# Single-residue edits to a minibinder against PilT

The target was the type IV pili twitching motility protein PilT from a Marinimicrobia bacterium.

Target sequence: MEINKLLAYALESGASDLHLSSGSIPMVRINGIMKPLNMSSTTDKDMDSILPQVMSDEQIAKFRDRKEIDFSARLDGKGRFRVNFFQQIRGLAAVFRAIPEIPKRV

Starting binder sequence: GPPFSKAEREADDREYGAELLEALRDFVRKAKPSVREELRRQLRALDEAGKFNVPGNMPAQFDTFMDFLREIERLNAQ

Modelled complex:
Amino acid sequence: MEINKLLAYALESGASDLHLSSGSIPMVRINGIMKPLNMSSTTDKDMDSILPQVMSDEQIAKFRDRKEIDFSARLDGKGRFRVNFFQQIRGLAAVFRAIPEIPKRV
Amino acid sequence: GPPFSKAEREADDREYGAELLEALRDFVRKAKPSVREELRRQLRALDEAGKFNVPGNMPAQFDTFMDFLREIERLNAQ
């Protein structure tokens, strides 16, 4: 699963959120409406593959120890996201929320 | 990037939960009439149990959303 492609698609579709959870179809929220993506349900393997795509080794170690992590990340040329990963009983889950662009300092 | 402040995270978590709850109310309103009151009762119970106000864990709130959406679909198909 290529997370940067999903985030770019979500932004291009006008989504404010992308939701991933093991065993569930990926969901986006567009203008307050939750919509499924046209994809198979996310697997545990898909969720594990995303960690190194969005986290440093240090962040992965913190996540594995704490079972959760909450941070901001930038998709080059697209914007910033709040990222919350959690290890739950059914597996890994994540929410990506678009952050309004930070004003340029003057 | 820099972390969000605790207050910012808590506010964003509450907003996220409220948005999920409102989305489910919309799904319930669109369900067939025979199951709407039962679905409203079940959704109220989840809300009162704090399932859409879980500080620091947006994914838990999303899992609750998906579980209830599946229940709406199941009852609506009967």

All structures and outcomes described here were computed, and none was measured experimentally.

## 1. P59A

The binder edit P59A was predicted to be damaging. In the starting sequence, P59 of helix 3 rested against the target strand residues N84, F86, A93 and V95, whereas the alanine design could not be docked reliably. Alanine has less nonpolar surface than proline and leaves the backbone more flexible, and either difference may have loosened the fit. The starting sequence remained the parent sequence.

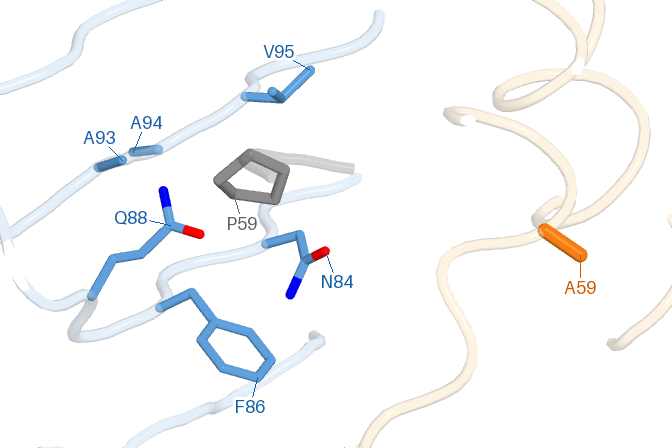
P59A overlaid on the parent pose near target N84, F86, A93 and V95, with the old side chain gray, the new one orange and target residues blue. Dashes in these pictures mark polar contacts in a single prediction; the text counts only contacts that most of the models share.

## 2. R9F

Introducing R9F into helix 1 was predicted to be damaging. Binder R9 had lain against target D70 and R82, but with phenylalanine the placement of the binder became uncertain. A rigid, nonpolar ring may have been a poor substitute for arginine's long side chain and flat, polar tip beside these charged residues. The edit was not kept.

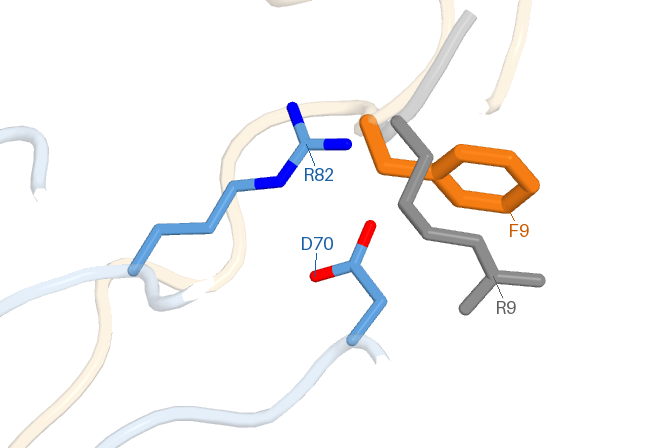
R9F superimposed on the parent pose, with target D70 and R82.

## 3. N57E

For N57E, the predicted effect was damaging. Binder N57, in the loop preceding helix 3, had contacted target F86, and the glutamate design yielded no dependable model of the complex. A longer, negatively charged side chain may have been unfavorable beside the aromatic ring, or may have disturbed the turn into the helix. Asparagine was retained.

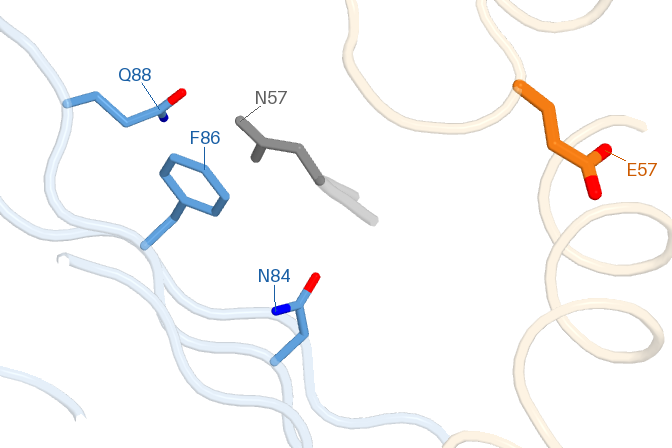
N57E placed on the parent pose beside target N84, F86 and Q88.

## 4. Q42K

Q42K, in binder helix 2, was predicted to be advantageous. Neither glutamine nor lysine made persistent contact with the target, so the interface contacts did not explain the gain. An indirect effect on the binder's helix or surface charge was possible. This design became the parent sequence.

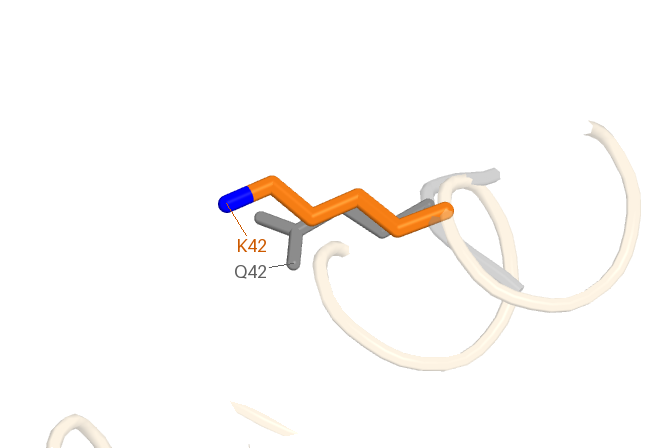
The Q42K site, with no target residue near enough to be drawn.

## 5. D26H

The edit D26H in helix 1 was predicted to be strongly advantageous. Binder D26 had only grazed target I33, whereas H26 packed against it. A largely uncharged ring is a better partner for an aliphatic side chain than a small carboxylate, which plausibly contributed to the improvement. The gain came despite the loss of packing between binder D63 and target Q88. The design, carrying both Q42K and D26H, became the parent sequence.

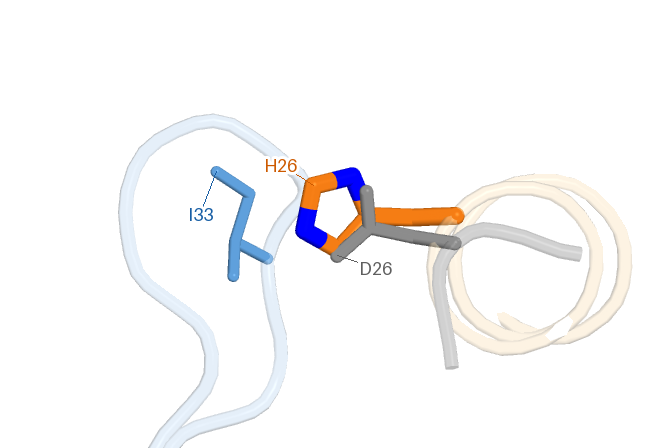
The D26H edit next to target I33.

## 6. F65L

F65L was predicted to be tolerated, performing about as well as the parent sequence. In helix 3, binder F65 had packed against target M34, while L65 made only glancing contact with target H19 and M34. A smaller hydrophobic side chain thus appeared sufficient, and close aromatic packing seemed dispensable. With no clear gain, the edit was not adopted.

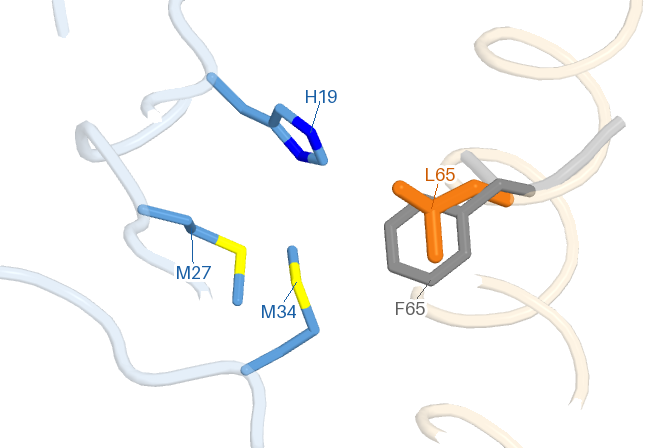
F65L among target H19, M27 and M34.

## 7. S5T

The predicted effect of S5T was neutral. Position 5 lay in the binder's N-terminal loop, and neither serine nor threonine engaged the target consistently. The added methyl group presumably had little to interact with or obstruct. The parent sequence was unchanged.

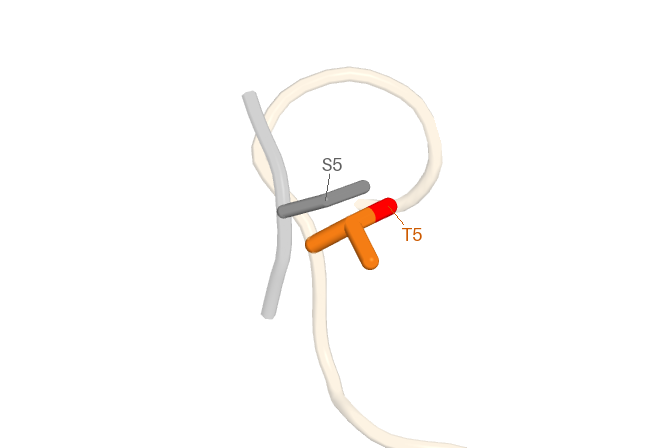
The S5T site, with no target residue within drawing distance.

## 8. L69Y

L69Y, in helix 3, was predicted to be damaging. Both the leucine and the tyrosine packed against target M27, and the design even gained a salt bridge between binder D63 and target R90. These contacts did not account for the decline, although the bulkier, partly polar tyrosine may have fitted less comfortably into the binder's own packing. Leucine was retained.

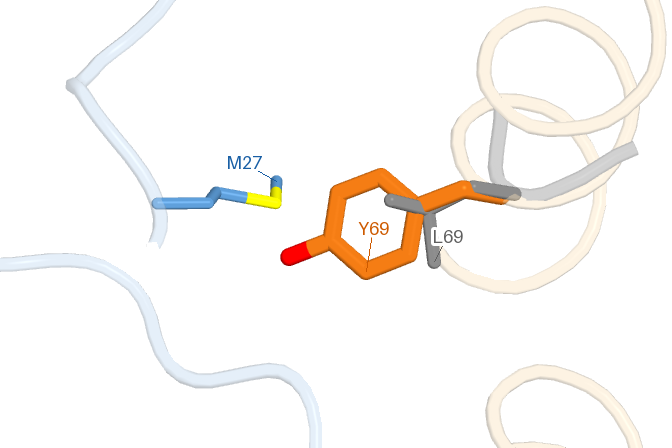
The L69Y edit beside target M27.

## 9. F62S

Making the edit F62S was predicted to be severely damaging. In the parent sequence, F62 extended from helix 3 onto a patch formed by target H19, S21, F86, A93 and V95. The serine design had no well-defined binding mode. A small polar side chain would leave this largely nonpolar patch uncovered, which suggested that the phenyl ring served as an anchor. The edit was discarded.

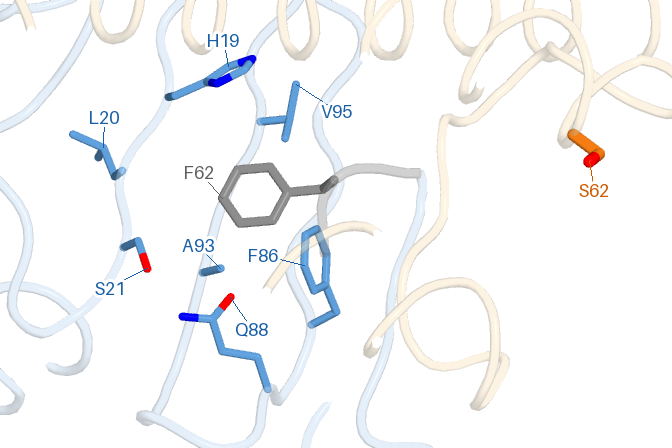
F62S overlaid on the parent pose, with target H19, S21, F86, A93 and V95.

## 10. R9K

R9K was predicted to be highly damaging. In the parent sequence, binder R9 packed against target R82. K9 contacted both target D70 and R82, donated a hydrogen bond to the D70 backbone and formed a backbone-mediated hydrogen bond with R82, so the contacts gave no evident reason for the decline. Together with R9F, the result suggested that the shape of arginine's guanidinium group mattered, and that neither positive charge nor a flat group was enough alone. Arginine was kept.

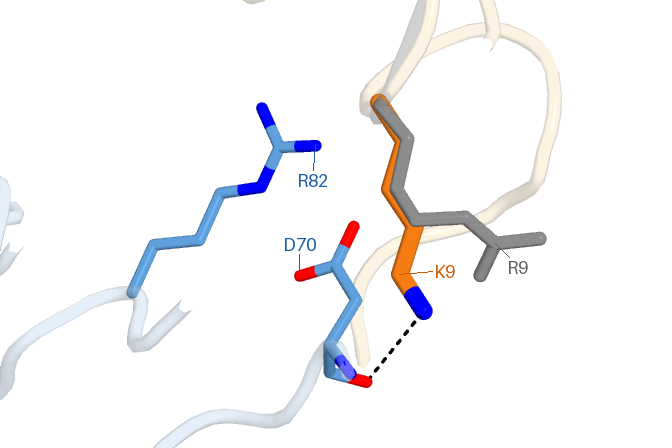
The R9K edit with target D70 and R82.

## 11. D12E

The prediction for D12E was that it was severely damaging. From helix 1, binder D12 had formed salt bridges with target R82 and R97 and had packed against R97. Although glutamate preserved the charge, the complex could no longer be modelled with confidence. The extra methylene group may have displaced the carboxylate from its position between the arginines. The edit was not carried forward.

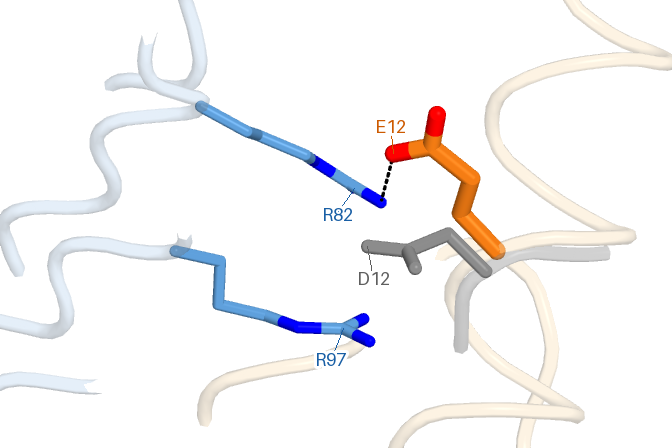
The D12E edit near target R82 and R97.

## 12. F65Y

F65Y was predicted to be strongly damaging. Binder F65 had rested on target M34, but no reliable pose emerged for the tyrosine design. Since leucine had been tolerated here, the position appeared to accept a smaller nonpolar residue but not a longer one with a polar tip. The hydroxyl may have clashed, or been buried without a hydrogen-bonding partner. Phenylalanine was retained.

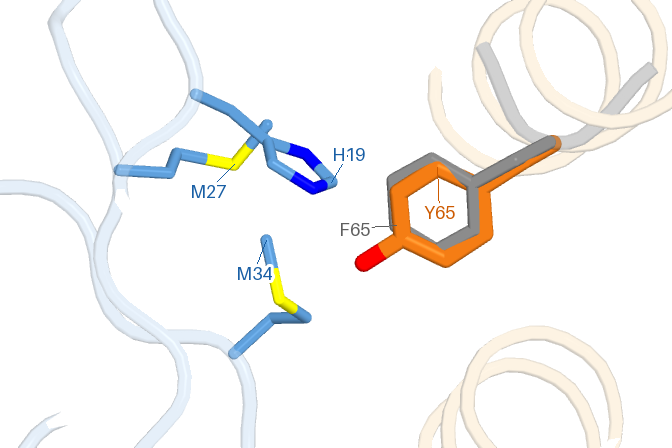
F65Y superimposed on the parent pose, with target H19, M27 and M34.

## 13. F4Y

In the N-terminal loop, F4Y was predicted to be damaging. Binder F4 had packed against target S72, R82 and I99, whereas Y4 kept only the contact with R82. Packing was also lost between binder D12 and target R97, and between binder M58 and target R82. Accommodating the hydroxyl may have shifted the ring and unsettled the neighboring interface. The parent sequence was kept.

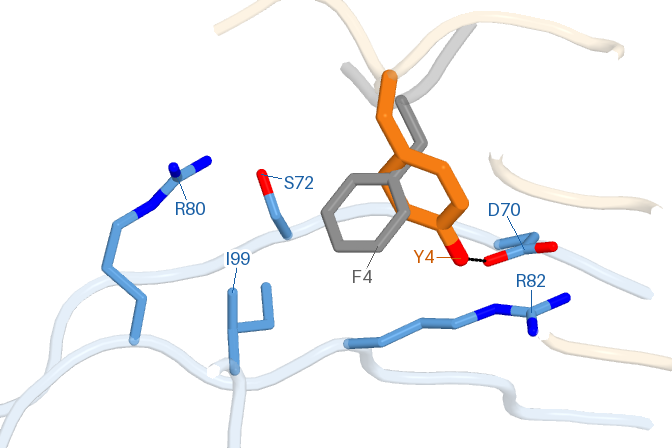
F4Y surrounded by target D70, S72, R80, R82 and I99.

## 14. E15W

The helix 1 edit E15W was predicted to be highly damaging. Binder E15 had made only marginal contact with target R97, yet the tryptophan design could not be positioned reliably on the target. That slight contact hardly explained so large an effect. The bulky indole may have crowded the nearby salt bridges, or the negative charge may have helped at a distance near the target's arginines. The edit was not adopted.

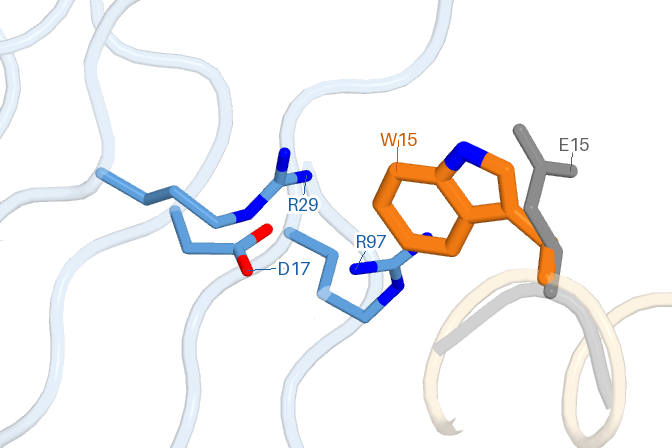
E15W placed on the parent pose near target D17, R29 and R97.

## 15. D12K

D12K was predicted to be severely damaging. In place of the salt bridges from binder D12 to target R82 and R97, the lysine design gave no trustworthy docked structure. A positive charge would be expected to repel both arginines. Because glutamate had also been unfavorable, the site appeared to need aspartate's short reach as well as its charge, and D12 was retained.

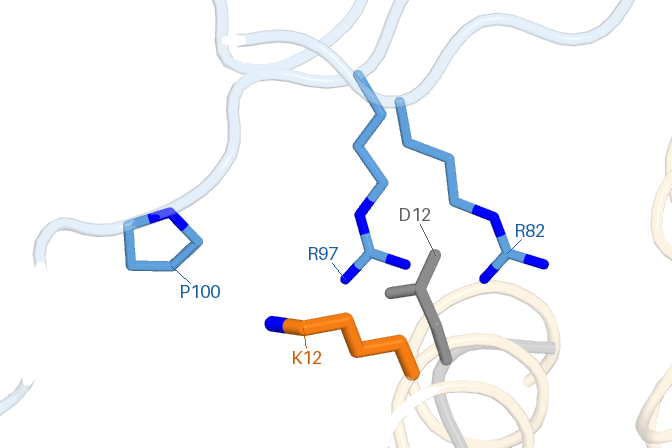
D12K overlaid on the parent pose, with target R82, R97 and P100.

## 16. R9F

R9F, now made in the parent sequence containing Q42K and D26H, was predicted to be strongly damaging. Binder R9 had packed against target R82, and phenylalanine again left the binding mode unresolved. The accumulated edits therefore did not compensate, consistent with a preference for arginine over both an aromatic ring and lysine. The edit was discarded.

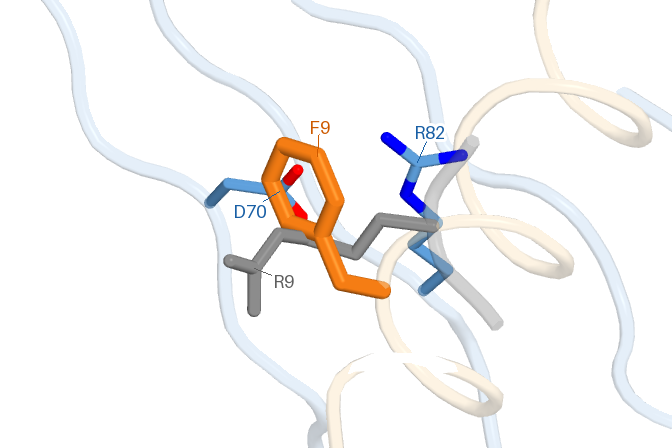
R9F laid over the parent pose beside target D70 and R82.

## Final design and target preferences

The best design was design 5, which combined Q42K and D26H. It was predicted to be far better than the starting sequence, and its interface was modelled with confidence.

Final binder sequence: GPPFSKAEREADDREYGAELLEALRHFVRKAKPSVREELRRKLRALDEAGKFNVPGNMPAQFDTFMDFLREIERLNAQ

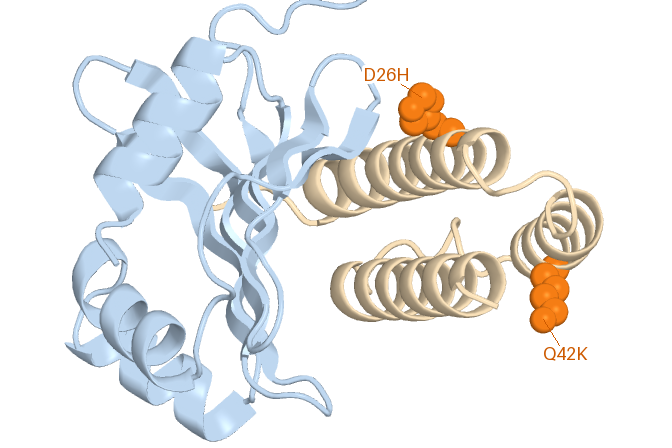
The complete final complex, with the target pale blue, the binder pale orange and side chains that differ from the start shown as orange spheres.

The predictions favored a binder that complemented the target's arginines with precisely placed polar groups from helix 1. Binder D12 paired with target R82 and R97, and binder R9 lay against R82. Neither position accepted even a replacement of the same charge. In the final model, binder D13 and E19 added salt bridges to target R82 and to R29 and R97, respectively, and binder Y16 hydrogen-bonded to target H19, although these positions were not varied.

On the nonpolar surfaces, the predictions favored a large hydrophobic residue at binder position 62, over target F86, A93 and V95, with proline at position 59 nearby. They also favored binder F4 against target I99, binder L69 against target M27, and phenylalanine or leucine at binder position 65 near target M34. Histidine at binder position 26, packed against target I33, gave the largest predicted gain, while the benefit of binder K42 had no explanation in the contacts.

The predictions disfavored tyrosine at binder positions 4, 65 and 69, the smaller replacements tried at 59 and 62, glutamate at 57 and tryptophan at 15. Chemical similarity was a poor guide at this interface, where one added methylene or hydroxyl group was predicted to be enough to damage binding.